# A nanobody against an excinuclease ATPase subunit

The target was an excinuclease ATPase subunit from Alteromonadales, possibly a single domain of it.

Target sequence: MAVLIFMGVCAFPVSAKDDVRSYLVDDILKTEQAKQILGDEISFYFGTQKHPKIVKTLSFIKTNKKTNAFNKTDLKACQWVFLSAMKQLKQMAINKGGNAVVNIKSNYKNNLTSSNSEFRCGAGVFIAGVALTGDVVKLK

Starting nanobody, numbered sequentially along the chain: DVQLQESGGGLVQAGGSLRLSCAASGSSVSSYMMGWWRQAPGKEREFVARINPAGDIKLADSVKGRFTISIDSAENTLALQMNRLKPEDTAVYYCFAWRGTMYWGQGTQVTVSS

Here is the predicted structure of the unmutated complex.
């Protein structure tokens, strides 16, 4: 068939190709809003960030969150949805009896990437999304 | 609610330019995510461009660098400036407005000849 099957492409080419970017975790995590939402019950360590000794490994966890892009720039949408994903990691860690999530990585559309300072976010026409993985542990 | 009417379509040679306009009535364009979709014969509707109330712009890969989307709040219109047109841009172009509900115009035909 000479015609490429564009008819099978999603009506929104929300293919993250154009809009999947890396954003700094500290630009949102150091805000007062993030501190109030996340509290200090669970410590978070991205990638290979140093952390205290692991006493017990409890669970591998994943999260996948989305937000609408109606009245947001890509940056604001991605920061908000990242914070939503972090809140879910917190709740899962508490439920598993941990005090930290370590080795946090981005897993947007199953593309696993590790960074000590950045997360990946796909900002499409109507929706932005963040997916994270991590290990729930007890730290010393 | 909002009603949308497109204009500015027509026949143009490859490499040429067209400017589409979408007149809105019933509500301000600045209150909606506004944009353009297009549909070529025998194909599904595909996204072209949109601008949201925060002023954030998205363009499909196939039109980046060639198309520009803009709003004129004074005229309550949305525009699509189309440059360096290709035969592949031939389609009916639909204006849309979104604020939880999707509103569509009736479309305007753009035909790009070799």
């Amino acid at each position: 068939m000479a015609v490429l099957i564009f008819m099978g492409v999603c009506a929104f080419p929300v293919s993250a190709k154009d809009d999947v970017r890396s954003y700094l975790v500290d630009d949102i995590l150091k805000t007062e809003q993030a501190k109030q939402i996340l509290g200090d019950e669970i410590s978070f360590y991205f990638g290979t960030q140093k952390h205290p000794k692991i006493v017990k490994t409890l669970s591998f966890i994943k999260t996948n969150k989305k937000t609408n892009a109606f009245n947001k720039t890509d940056l604001k949408a991605c920061q908000w949805v990242f914070l939503s994903a972090m809140k879910q990691l917190k709740q899962m860690a508490i439920n598993k009896g941990g005090n930290a999530v370590v080795n946090i990585k981005s897993n947007y559309k199953n593309n696993l990437t590790s960074s000590n300072s950045e997360f990946r976010c796909g900002a499409g026409v109507f929706i932005a999304g963040v997916a994270l993985t991590g290990d729930v542990v007890k730290l010393k | 609610d909002v009603q949308l009417q497109e204009s500015g379509g027509g026949l143009v040679q490859a490499g040429g330019s067209l400017r589409l306009s979408c007149a809105a009535s019933g509500s301000s364009v600045s209150s909606y995510m506004m944009g353009w979709w297009r549909q070529a014969p025998g194909k599904e509707r595909e996204f072209v461009a949109r601008i949201n109330p925060a002023g954030d712009i998205k363009l499909a890969d196939s039109v980046k660098g060639r198309f520009t989307i803009s709003i004129d709040s004074a005229e309550n219109t949305l525009a699509l400036q189309m440059n360096r047109l290709k035969p592949e841009d031939t389609a009916v172009y639909y204006c849309f407005a979104w604020r939880g509900t999707m509103y569509w115009g009736q479309g305007t035909q753009v035909t790009v000849s070799s």

Nothing here was measured: every structure and every outcome is a computed prediction.

## CDR2 and its neighbours

With K58→R and M102→L, the binder was predicted to hold the target less firmly. In CDR2, K58 had formed salt bridges to the target's D19 and D74. Arginine kept the D74 bridge and a hydrogen bond to the target's A123 backbone, but lost D19. In CDR3, leucine gave up the contact M102 had made with the target's F126. The binder settled differently, and although its R50 gained a bridge to D74, this evidently did not compensate. Either edit could have been responsible.

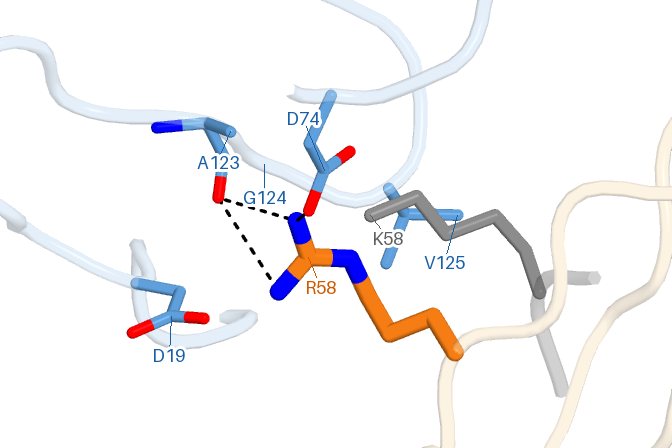
K58→R, with the old side chain in gray, the new one in orange, and the target's D19, D74 and A123 to V125 in blue. The close-ups each come from a single predicted structure, whose polar contacts are dashed; the text goes by what most predictions agree on, which may be fewer bonds.

The mutant carrying R50→H, L59→T and F96→M was a far weaker predicted binder than the incumbent, still the starting design. No reliable complex emerged, so only the old contacts offered clues. R50 had lain against the target's V125 and hydrogen-bonded to its backbone, which the shorter histidine might not reach. F96 had touched the target's F126, while L59 had no consistent partner.

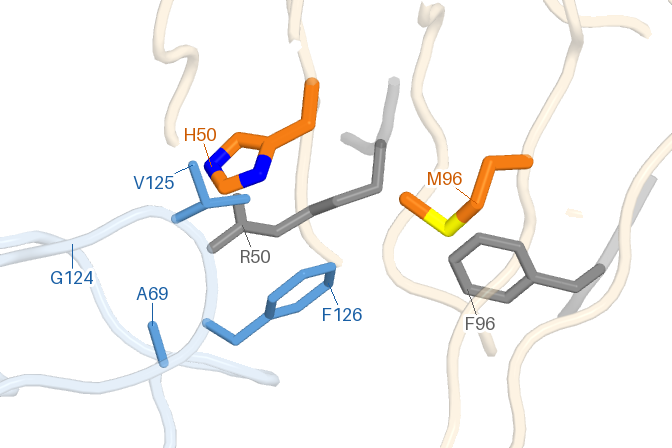
R50→H and F96→M beside the target's G124, V125 and F126.

Following D56→E and K58→Y, the modelled complex showed severely impaired binding, with no dependable placement. Glutamate preserved the negative charge that D56 had held near the target's D74, while tyrosine removed the positive charge bridging D19 and D74. That plausibly left an acidic patch facing repulsion with less to offset it.

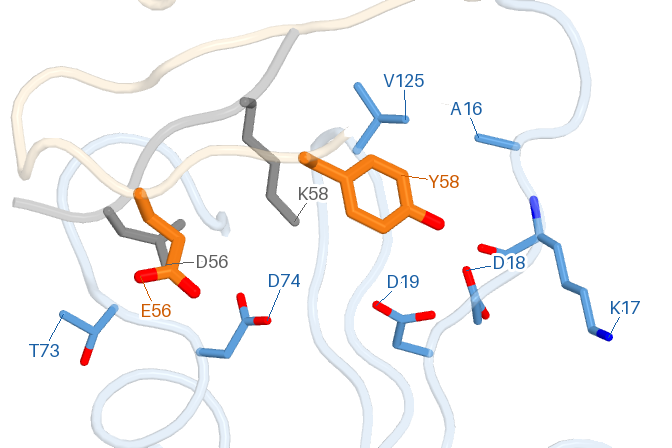
D56→E and K58→Y near the target's D19, T73 and D74.

## Around the target's F70

M33→L appeared to have no real effect on predicted binding. This CDR1 residue lay against the target's F70 and F126, and leucine kept both contacts, as one might expect from a hydrophobic side chain of similar size. The binder's W37 also picked up the target's V14, but the incumbent stayed.

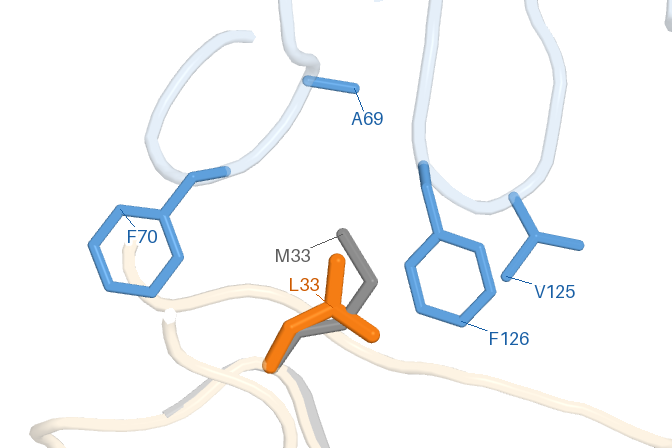
M33→L beside the target's F70 and F126.

With P53→V and D56→Y, the binder was predicted to hold the target about as firmly as before. Valine has the backbone NH that proline lacks, and it made a main-chain hydrogen bond with the target's F70 while also touching N71. Tyrosine removed the charge near the target's D74 and rested against K72 and T73. However, the binder's N52 and A54 lost hydrogen bonds to F70 and N71 respectively, so gains and losses may have cancelled. Neither edit was retained at this point.

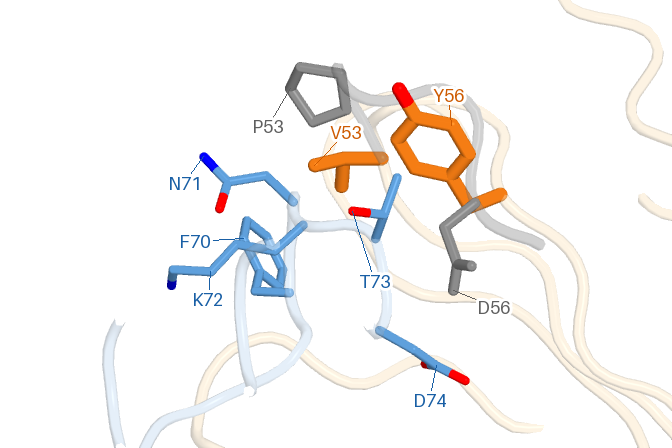
P53→V and D56→Y along the target's F70 to D74.

For N52→T with I57→T, the predicted consequence for complex formation was a heavy loss, and the binder could not be placed with any certainty. N52 had hydrogen-bonded to the backbone of the target's A69, F70 and K72, an arrangement that short, branched threonine would struggle to reproduce. I57 had no regular target contact, making position 52 the likelier cause.

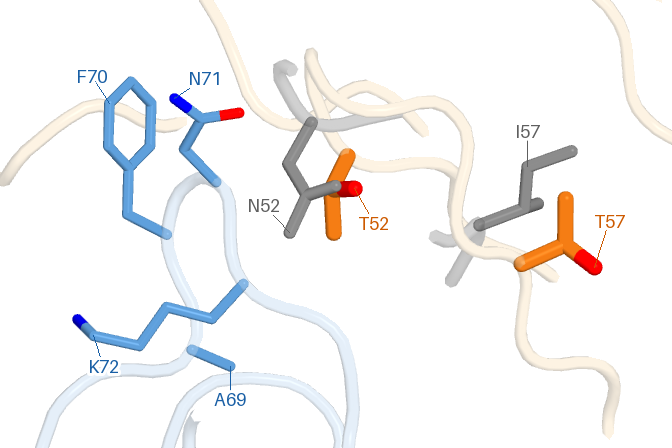
N52→T and I57→T, with the target's A69 to K72.

The mutant combining M33→L, P53→V and A54→I was a stronger predicted binder and became the incumbent. L33 kept the target's F70 and F126, and V53 again bonded to the F70 backbone. Isoleucine lost alanine's backbone hydrogen bond to the target's N71 but offered more nonpolar surface to N71 and K72. The binder moved somewhat: its K58 gained contact with A123, its W37 left F12, and its N52 lost the bond to F70. A54→I was the only new ingredient, but it was never tested alone, so the gain belonged to the combination.

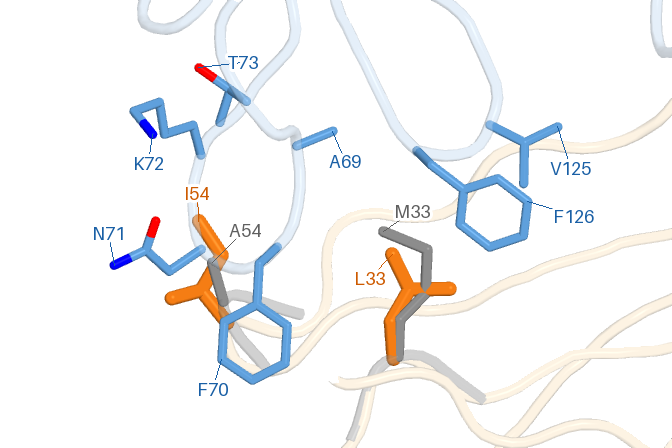
M33→L and A54→I with the target's F70, N71, K72 and F126.

## The edge at T73 and D74

Following D56→Y and Y103→S, the modelled complex showed improved binding, and both edits were carried forward. Tyrosine lay against the target's T73 and D74, replacing a likely repulsion between aspartates with a neutral contact. Position 103 in CDR3 had no lasting target contact in either form. The tyrosine was thus the more obvious explanation, although it had brought no net gain in its earlier pairing with P53→V.

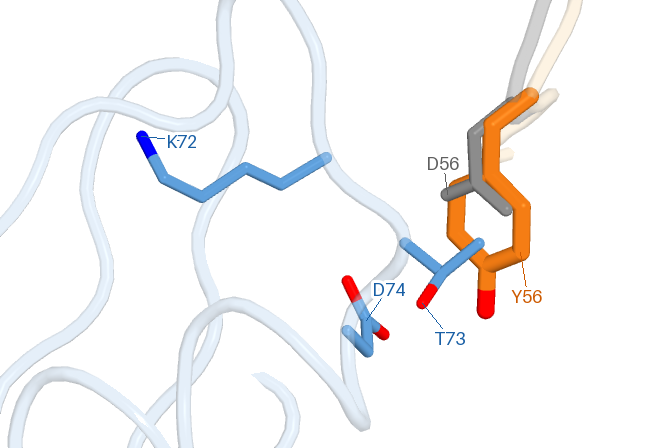
D56→Y beside the target's K72, T73 and D74.

Y32→S with Y56→R appeared to impair predicted binding severely, leaving no credible docked arrangement. Y32 in CDR1 had only grazed the target's F70. Arginine at 56 might have seemed a good partner for the target's D74, but it removed the aromatic ring and put a positive charge near the target's K72 and the binder's own K58. The two edits could not be separated.

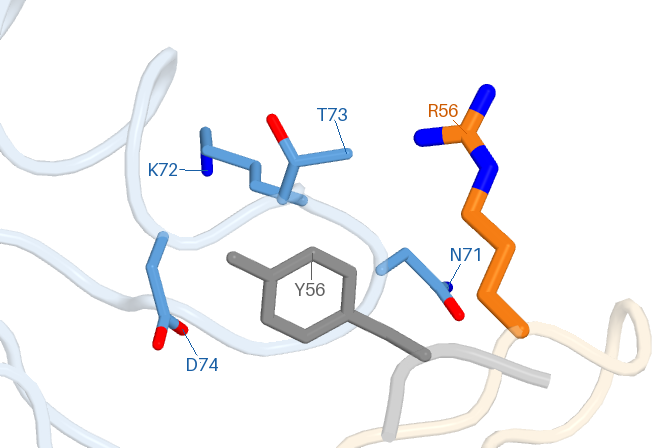
Y56→R near the target's K72, T73 and D74.

## CDR3 and the flanking loops

With F96→M alone, the binder was predicted to hold the target more firmly, and this mutant took over as incumbent. Methionine kept the contact with the target's F126, and new contacts appeared in the framework: W37 met the target's V14, while R45 met F12 and made a main-chain hydrogen bond with S15. A slimmer, more flexible side chain may have let that target loop settle closer. The result also pointed to R50→H or L59→T as the trouble in the earlier mutant containing F96→M.

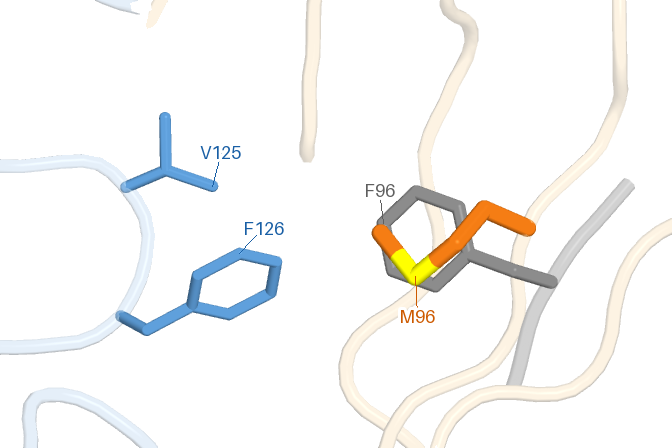
F96→M beside the target's V125 and F126.

For I54→Y, the computed consequence was a large loss of binding. Tyrosine still touched the target's N71 but exchanged K72 for T73, and the binder's K58 no longer pressed against the target's D74. Since alanine and isoleucine had both been accommodated, the ring may have been too bulky, though the modest contact changes did not fully explain so large a drop.

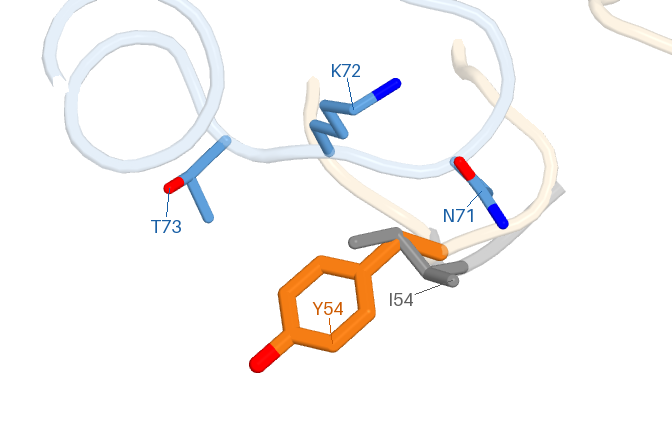
I54→Y with the target's N71, K72 and T73.

The G100→P, T101→N mutant was essentially no different from the incumbent in predicted binding and was not kept. The original CDR3 residues had only brushed the target's M7, G8 and V9, and their replacements made no persistent contact. This part of the loop seemed to contribute little.

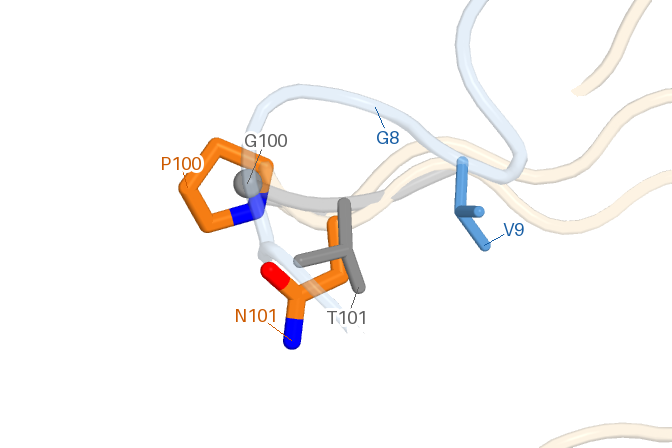
G100→P and T101→N near the target's G8 and V9.

## CDR1 and CDR2 along A69 to D74

Following Y32→S, L33→Q and V53→I, the modelled complex showed impaired binding. Isoleucine reproduced the contacts of V53, while serine lost the faint touch of Y32 on the target's F70. Glutamine stayed against F70 and hydrogen-bonded to the target's V125 backbone, but let go of F126. The binder's N52 regained its bond to F70, whereas its R99 lost contact with that residue. A polar amide between two phenylalanines was a plausible liability, though not an isolated one.

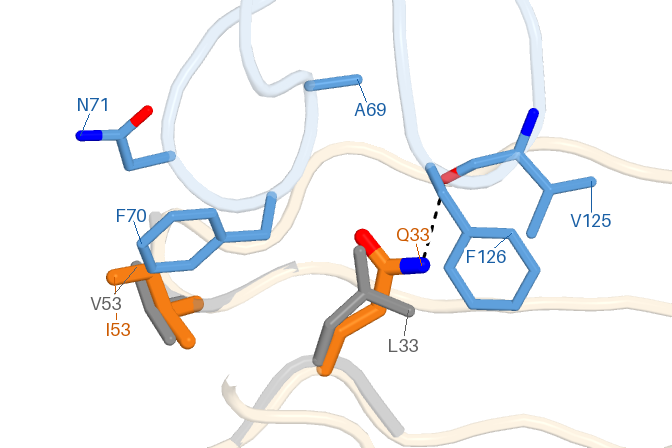
L33→Q and V53→I with the target's F70, N71, V125 and F126.

The reversion Y56→D appeared to weaken predicted binding. Aspartate still touched the target's T73 but brought back the negative charge beside D74. The binder's K58 also lost its close packing against D74, and its W104 lost the target's F12. This single edit showed that tyrosine was favored over aspartate in this background.

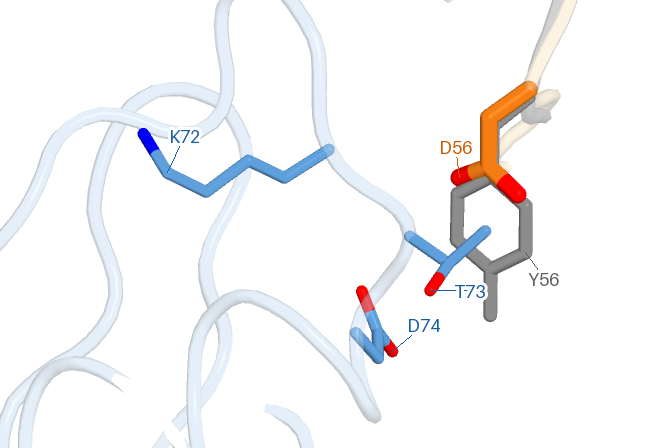
Y56→D beside the target's T73 and D74.

With Y32→T, R50→G and N52→I, the binder was predicted to hold the target far less firmly, and no trustworthy complex formed. Y32 had been marginal, but R50 had hydrogen-bonded to the target's V125 backbone and N52 to the backbone of A69 and K72. Neither glycine nor isoleucine has a side chain able to make such bonds, so both anchors were presumably lost.

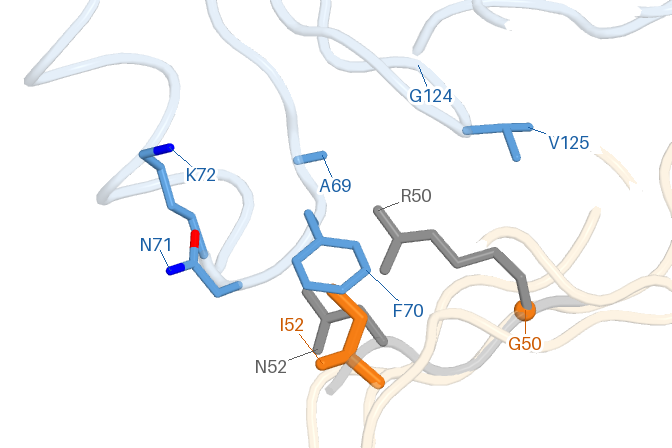
R50→G and N52→I with the target's A69, F70, K72 and V125.

For S31→Y, N52→Y and Y56→H, the predicted consequence was again a large loss, with the binder's position left uncertain. S31 had only skimmed the target's F70, and histidine replaced the tyrosine lying on T73 and D74. A bulky ring at 52 seemed the most suspect change, since asparagine had fitted closely against the target's backbone.

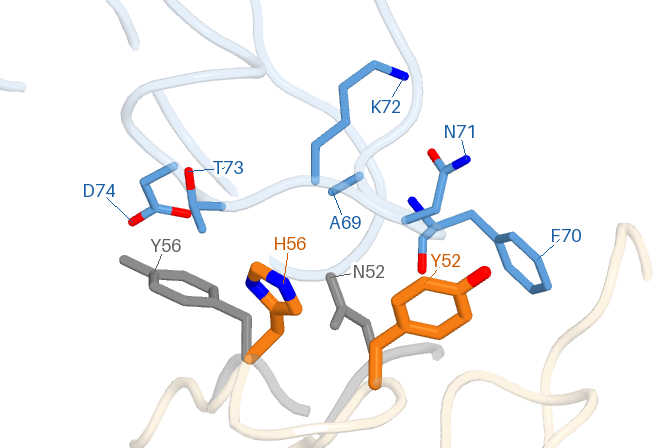
N52→Y and Y56→H along the target's A69 to D74.

The N52→S mutant was a far weaker predicted binder than the incumbent. Serine lost the hydrogen bonds to the target's A69 and K72 and kept only a glancing contact with A69 and F70. A new contact between the binder's M102 and the target's M7 did not make up for that. Being small and polar was evidently not enough: the site seemed to need asparagine's reach and amide group, consistent with the threonine, isoleucine and tyrosine mutants.

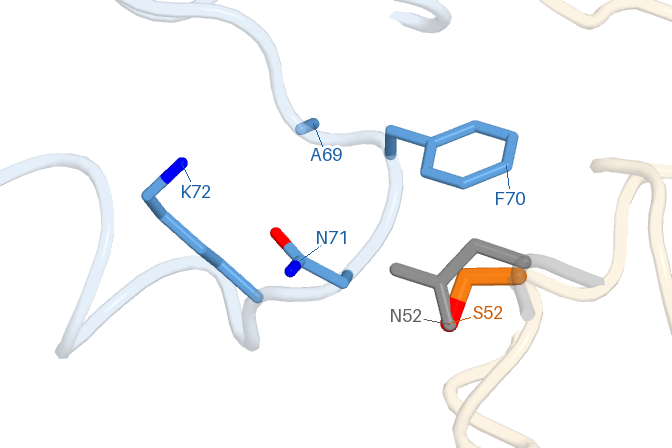
N52→S beside the target's A69 to K72.

## What the target wants

The best design was the incumbent established by F96→M. It carried M33→L, P53→V, A54→I, D56→Y, F96→M and Y103→S, and was predicted to bind far better than the start, with a confidently modelled interface.

Final sequence: DVQLQESGGGLVQAGGSLRLSCAASGSSVSSYLMGWWRQAPGKEREFVARINVIGYIKLADSVKGRFTISIDSAENTLALQMNRLKPEDTAVYYCMAWRGTMSWGQGTQVTVSS

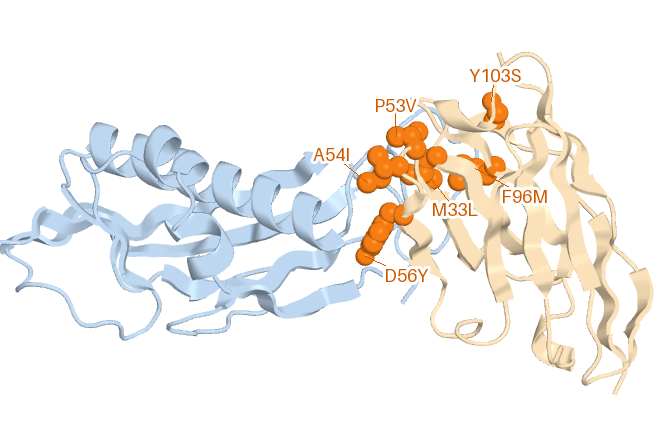
The final complex, with the target in pale blue, the binder in pale orange and side chains that differ from the start as orange spheres.

The predictions favored a nonpolar surface against the target's F70 and F126. The binder's L33 and W98 touched both rings, M96 and M102 met F126, and R99 lay against F70. Leucine and methionine served equally at 33, while methionine outdid phenylalanine at 96. Framework residues W37, E44, R45, F47 and W104 lined the target's F12 to A16, though none was edited.

In CDR2, the predictions favored N52 for bonding to the target's backbone, medium-sized aliphatic residues at 53 and 54, and tyrosine at 56 over T73 and D74. They also supported keeping R50 for the V125 backbone and K58 for D19 and D74, although both were changed only alongside other residues.

The clearest things to avoid were replacing N52, putting tyrosine at 54, and placing an acid at 56. Arginine at 56 and glutamine at 33 were also suspect, on evidence from combined edits alone.